Mutations in a minibinder against a plant receptor protein

The target is the G-protein coupled receptors family 2 profile 2 domain-containing protein from Mesangiospermae.

Target sequence: MATVLSLHDRGILTAVNSGASSLSFVGSGFIVLCYSLFKELRKFSFKLVFYLSLSDMLCSFFNMVGDPSKGFFCYAQGYTTHFFCVASFLWTTTIAFTLHRTVVRHKTDVEDLEAIFHLYVWGTSLVMTVIRSIGNDHTHLGAWCWAQTGRTGKAIHFITFYVPLWGAILYNGFTYFQVIRMLNNATRMAVGMSDRAYQFDSRTDTKALNRWGYYPLILIGSWAFGTINRIHDFIEPGHKIFWLTFLDVGTAGLMGLFNSIAYGLNASVRRAISERLELFWPERLKRWFPNSSRHRNQQQQSELVSLKVQDQQ

Starting binder: DMMAVAIGLNRRLIALKKALREHPEDAEEIEAAIAETEEYIETVSQIIRHEGDPEEVKLLEQFFKMLQ

A model of the two together, with the target as the first chain:
């Protein structure tokens, strides 16, 4: 097999890989710190996000500090990134499963399944990494020193990483679609009780939980170019496309950043950060960033009290 | 905004219970609607517990205690 990538192009790809991985490390590490420092965030749903962020942080760390010019460290980098990236998208499936089980199926036993989640994620990641090692025709190519040259090695890599990845994407997509559909039905039912005397009761935005719709899109955006590049490399192994490889490396390296923004920067985390920042803000700047959550809670309390009065009548 | 949905669903439930008392001839349909509304209340309550901030969760739990 031959590569058409120049030495200059490989230098650019290495820089992109290091830059993207550094951003993912920072983003994932921030979420790990938030979980560790803020006790109000330590509930089971965010515990799964902590495991996701830890997996992303470790994947990004080994990806950015690896030395692709050295054979042993190249193989070590390739296997550790494979292991933790598989663990990362498997943790997204546990988050989706937990939400579905709690919200759609109304079961409260998800905390009892934590040991099963660990066995599932780490066991599957280990098995896939071990099976990948059997397809051992590795060469140094671009930023990815774990690239494989034989058809068997390329097929094994695809089966151990991309097939489970697309399985996870489909499972997450189906699961979040069911949850969003159920929420939209609940919202329409709630809005139907609005007073018709004023136009205020028009359309609540039923897409308020757009974050859940973005969760499968993260994996698609992170790995679509990589999937295309692996298929192209399998069909036409002598020809490398620089721009496809550039997008592959960049989007794959950014997965941890995307996950940290989408899963990690939820309303609870943003509120916890805002409360700490309010202690250090100057009085003038505090006027420009008012804490509106207190007004919302007061309004919600008032509405709940009125419902209790209605029920007693 | 999930609390607003929960409030609306509870308002619907109260209206359906009142309708059941006033129109017993339609009891089977009204009881089916009550069961559906209770299911969606549980769905939204779990979303609030899963995603809501601690103040919203406390408010939700206080509300359900008041209804007992």

Every structure and effect on binding here is a computed estimate, not a measurement.

(1) Q: In the binder, Ile47 on helix 2 touches target Val103 and Trp212, while Leu59 on helix 3 touches target Gln300, Gln301 and Leu304. Is p.Ile47Pro with p.Leu59Ile a gain, a loss or neutral for binding?

A: A predicted loss. The candidate cannot be placed reliably on the target. Proline probably disrupts helix 2, though either mutation could contribute. The starting binder remains the template, the design on which the next candidate is built.

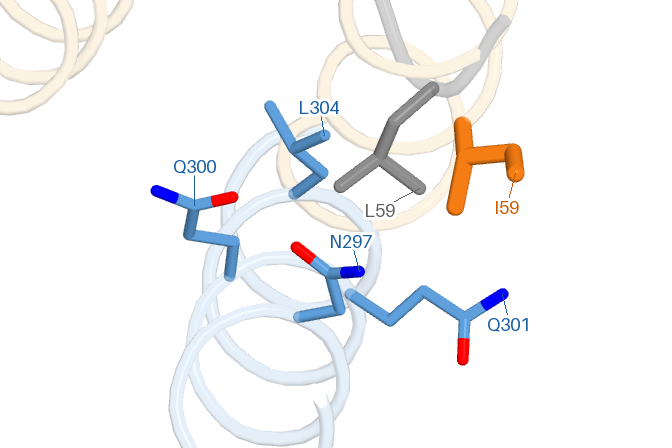
p.Leu59Ile overlaid on the starting pose near target Gln300, Gln301 and Leu304, with the old side chain gray, the new one orange and target residues blue. Here and below, any dashes link polar atoms that lie close in one sampled model; a bond that most other predictions lack is treated as absent in the text.

(2) Q: Binder Gln46 on helix 2 rests against target Thr102 and Val103, and Phe63 on helix 3 against target Leu304 and Leu307. Does p.Gln46Asn with p.Phe63Met compromise binding?

A: It doesn't; it strengthens predicted binding, and both mutations enter the template. Asn46 hydrogen-bonds to target His106 and the backbone of target Thr102, while Met63 keeps both leucine contacts. The shorter amide may fit better, but neither mutation is tested alone.

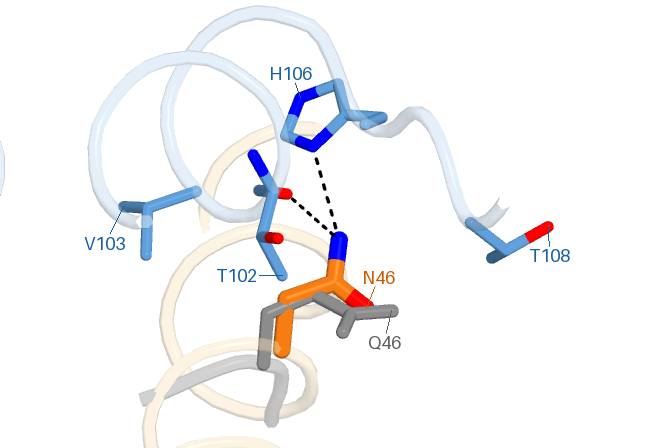
p.Gln46Asn beside target Thr102, Val103 and His106.

(3) Q: On binder helix 1, Met2 contacts target Leu183, and Val5 contacts target Ala186 and Thr187. Should we prioritize p.Met2Trp with p.Val5Trp when choosing binders to make?

A: No; predicted binding falls sharply, and the template stays. No dependable bound arrangement emerges. The bulky indole rings may leave helix 1 unable to lie close to the target.

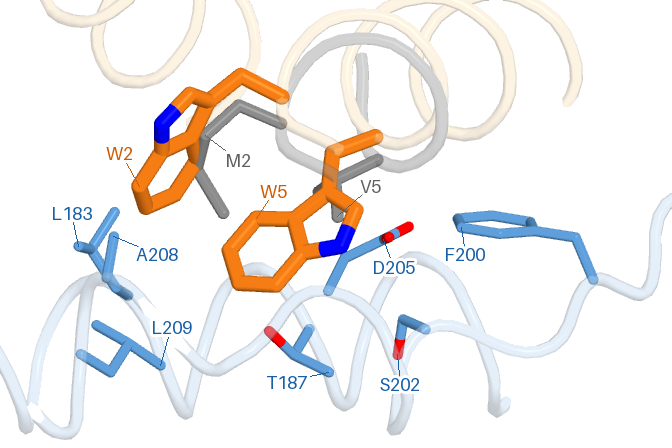
p.Met2Trp and p.Val5Trp with target Leu183, Thr187, Phe200 and Leu209.

(4) Q: Binder Thr43 on helix 2 meets target Met182, and binder Met63 meets target Leu304 and Leu307. Does p.Thr43Trp with p.Met63Phe favour binding or disfavour it?

A: It disfavours modelled binding, so neither is kept. Trp43 retains target Met182 and hydrogen-bonds to target His106, and Phe63 touches both leucines. However, binder Asn10, Leu59 and Met66 lose contact with target Leu307, Gln300 and Leu304, respectively. Either larger side chain might shift the binder enough to loosen that region.

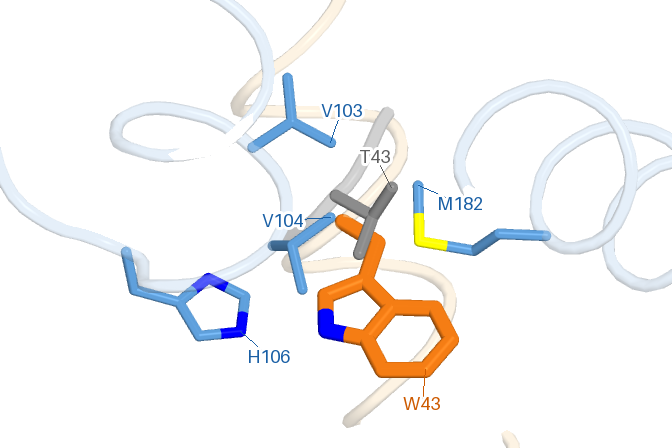
p.Thr43Trp near target Val103, His106 and Met182.

(5) Q: On binder helix 1, Met2 touches target Leu183 and Arg12 touches target Met189. How would you label p.Met2Phe with p.Arg12Trp: gain, loss or neutral?

A: A computed loss, leaving the template unchanged. Phe2 contacts target Leu209 instead, while Trp12 stays on target Met189. Binder Ile47 picks up target Leu183, but binder Val5 loses target Ala186. Aromatic bulk may again disturb the seating of helix 1.

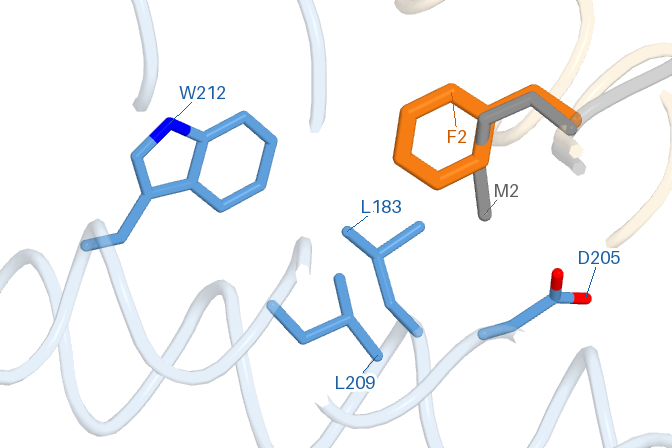
p.Met2Phe with target Leu183, Leu209 and Trp212.

(6) Q: Binder Ala4 on helix 1 lies against target Phe200. Does p.Ala4Ser compromise binding?

A: No, predicted binding is essentially intact. Ser4 gives up that contact and only grazes target Glu303, suggesting that the alanine contact contributes little. The template keeps Ala4.

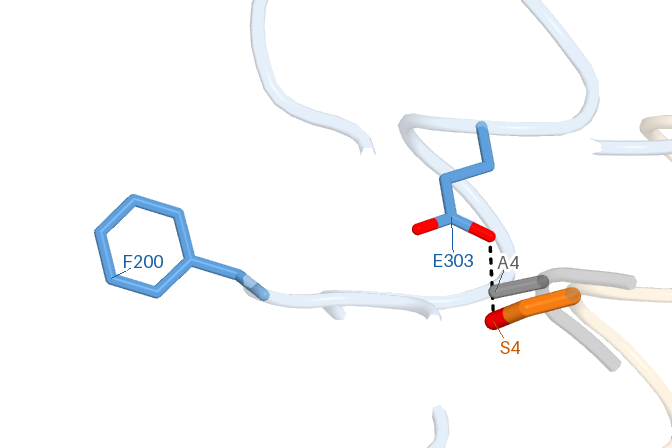
p.Ala4Ser with target Phe200 and Glu303.

(7) Q: Binder Thr37 on helix 2 contacts target Met189, and Glu55 on helix 3 hydrogen-bonds to target Asn297. Does p.Thr37Ile with p.Glu55Leu deserve priority?

A: No; binding is expected to fall, so both are dropped. Ile37 still meets target Met189, but the Leu55 side chain cannot hydrogen-bond and scarcely reaches target Asn297. Binder Val5 also loses target Ala186, and binder Arg12 loses target Met189. The missing bond or the looser packing could be responsible.

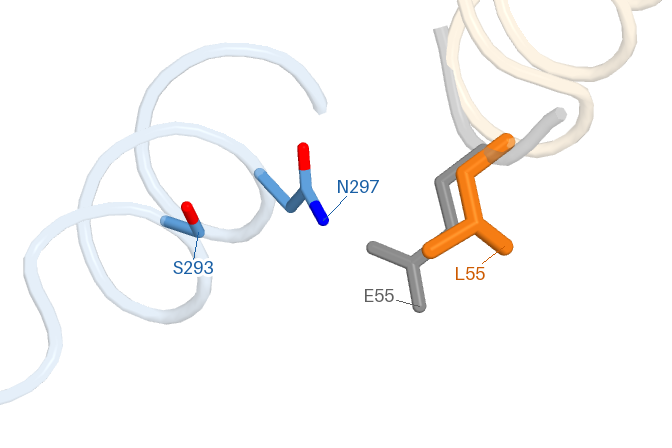
p.Glu55Leu near target Ser293 and Asn297.

(8) Q: Binder Met63 on helix 3 spans target Leu304 and Leu307. Does p.Met63Ala favour binding or disfavour it?

A: The prediction is that it disfavours it, and Met63 stays. Ala63 reaches only target Leu304. Contacts also shift elsewhere, but the simplest reading is that a methyl group is too short to cover this hydrophobic patch.

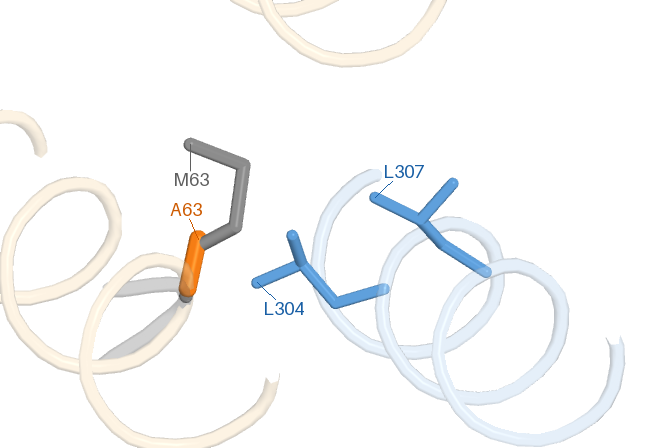
p.Met63Ala beside target Leu304 and Leu307.

(9) Q: Binder Glu39 on helix 2 just brushes target His106. Is p.Glu39Phe a gain, a loss or neutral?

A: A predicted gain, and it joins the template. Phe39 lies against target His106 and Met182, plausibly covering a surface that suits a ring better than a carboxylate. Binder Tyr40 regains target Met182, and binder Thr43 hydrogen-bonds to target His106 and the Val103 backbone, although binder Asn46 loses its bond to that histidine.

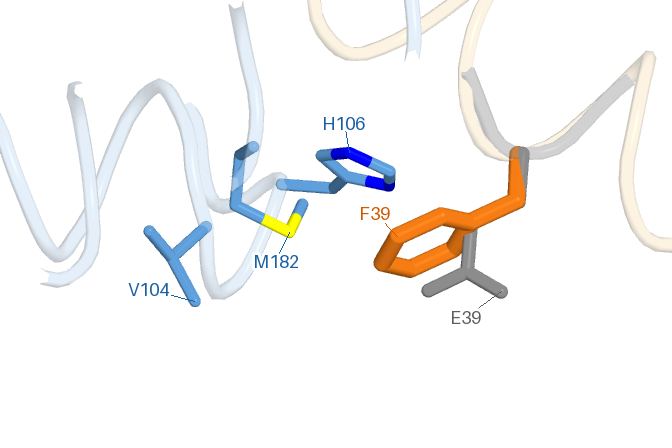
p.Glu39Phe with target Val104, His106 and Met182.

(10) Q: On binder helix 2, Glu36 touches target Met189, while Glu51 touches and hydrogen-bonds to target Trp212. Does p.Glu36Ile with p.Glu51Leu compromise binding?

A: No, modelled binding is about the same, and the template stands. Both new side chains keep their partners, though Leu51 lacks the hydrogen bond. Other contacts come and go, so gains and losses may roughly cancel.

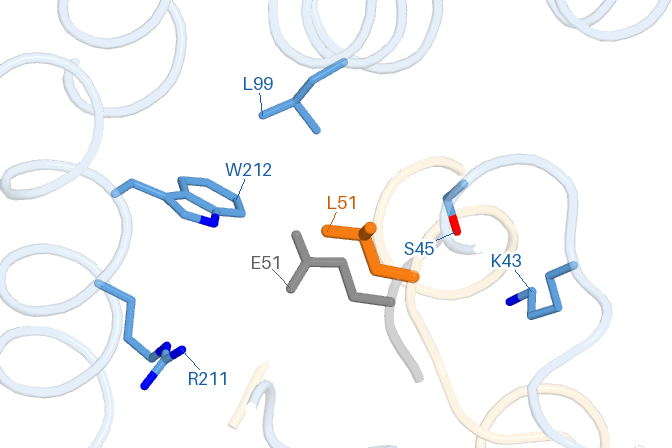
p.Glu51Leu near target Lys43, Leu99 and Trp212.

(11) Q: Binder Ala15 on helix 1 makes marginal contact with target Met193 and Gln310. Should we prioritize p.Ala15Met?

A: There is no particular reason to; predicted binding hardly changes, and Ala15 stays. Met15 settles against target Met193, but a backbone hydrogen bond between binder Arg11 and target Gln310 disappears, perhaps offsetting the added contact.

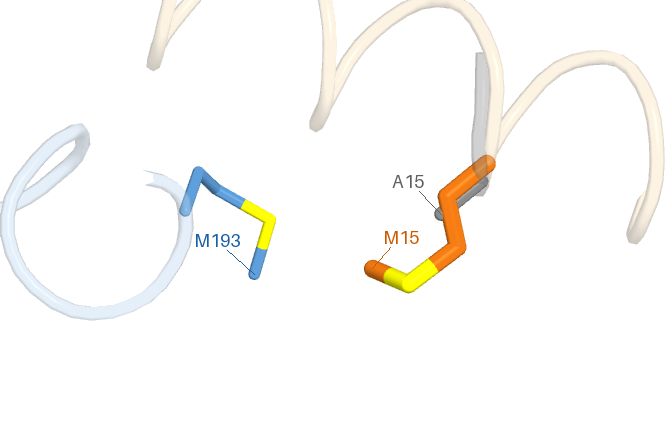
p.Ala15Met beside target Met193.

(12) Q: Binder Thr43 now touches target Val103 and Met182, and hydrogen-bonds to target His106 and the Val103 backbone. Does p.Thr43Met favour binding or disfavour it?

A: Neither, it seems from the prediction, so the template keeps Thr43. Met43 loses those bonds but contacts target Val103, Met182 and Leu183, while binder Asn46 recovers its bond to target His106. These contacts may compensate for the missing hydroxyl.

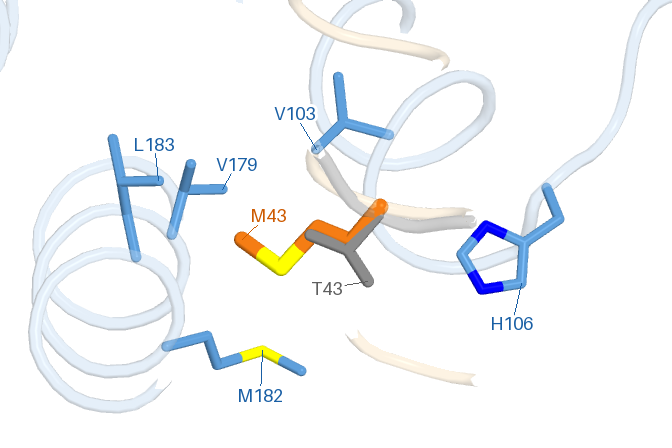
p.Thr43Met among target Val103, His106, Met182 and Leu183.

(13) Q: Binder Leu9 on helix 1 sits against target Met189 and Ala190. Would you call p.Leu9Met a gain, a loss or neutral?

A: A computed loss, so Leu9 stays. Met9 has the same partners, which leaves the result largely unexplained, although binder Thr37 loses target Met189. Branched leucine may fit better than flexible methionine.

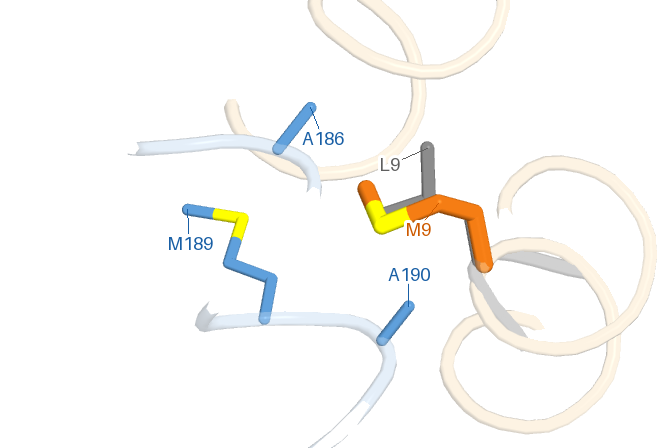
p.Leu9Met near target Ala186, Met189 and Ala190.

(14) Q: On binder helix 2, Glu42 contacts target His106, and Ile47 contacts target Val103 and Trp212. Does p.Glu42Gln with p.Ile47Tyr compromise binding?

A: It doesn't; binding is predicted to strengthen, and both enter the template. Gln42 stays on target His106, while Tyr47 keeps the isoleucine's partners and adds target Leu99 and Leu183. Binder Met2 loses target Leu183, and binder Thr43 loses its bond to target Val103. The ring may fill a hydrophobic hollow more fully, though its effect cannot be separated from that of Gln42.

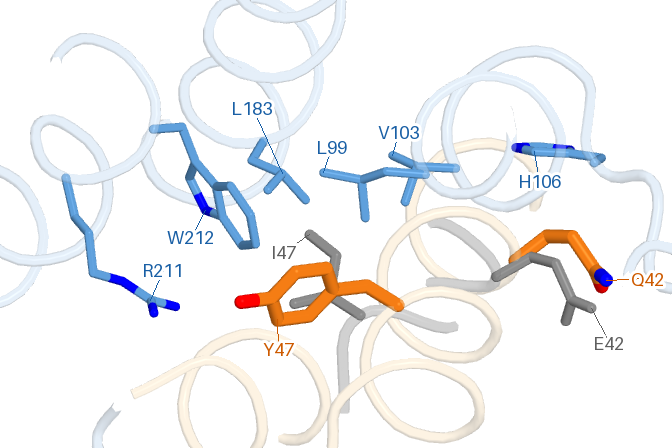
p.Glu42Gln and p.Ile47Tyr with target Leu99, Val103, His106, Leu183 and Trp212.

Candidate 14 is the best overall, with far better predicted binding than the start and a confidently modelled interface. It carries p.Glu39Phe, p.Glu42Gln, p.Gln46Asn, p.Ile47Tyr and p.Phe63Met.

Final binder: DMMAVAIGLNRRLIALKKALREHPEDAEEIEAAIAETEFYIQTVSNYIRHEGDPEEVKLLEQMFKMLQ

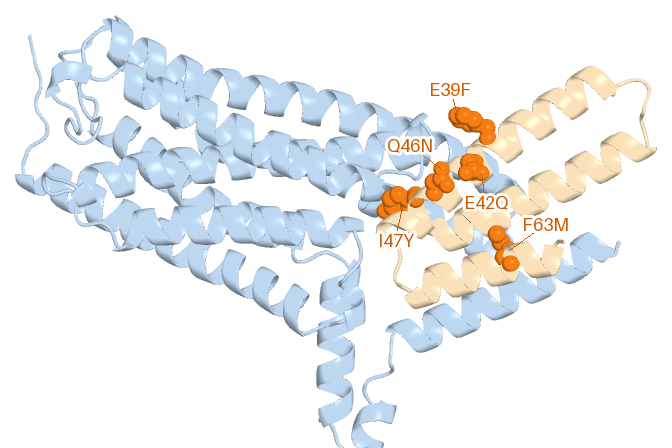
The final complex, with the target pale blue, the binder pale orange and side chains that differ from the start as orange spheres.

What does this target want from a binder? On binder helix 2, the predictions favour an aromatic Phe39 against target His106 and Met182, the only improvement traced to a single mutation. As members of paired changes, they also favour Tyr47 among target Leu99, Val103, Leu183 and Trp212, a short amide at Asn46 bonding to target Thr102, and a neutral Gln42. Binder position 43 accepts threonine or methionine.

On the other binder helices, the predictions favour leucine at position 9 against target Met189 and Ala190, and a methionine at 63 long enough to reach target Leu304 and Leu307. They disfavour methionine at 9 and alanine at 63. Paired changes also caution against proline at 47, tryptophan at 43, aromatic bulk at 2, 5 and 12, and making 37 and 55 hydrophobic together. Extra hydrophobicity at 15, or at 36 and 51 together, brings no clear predicted benefit.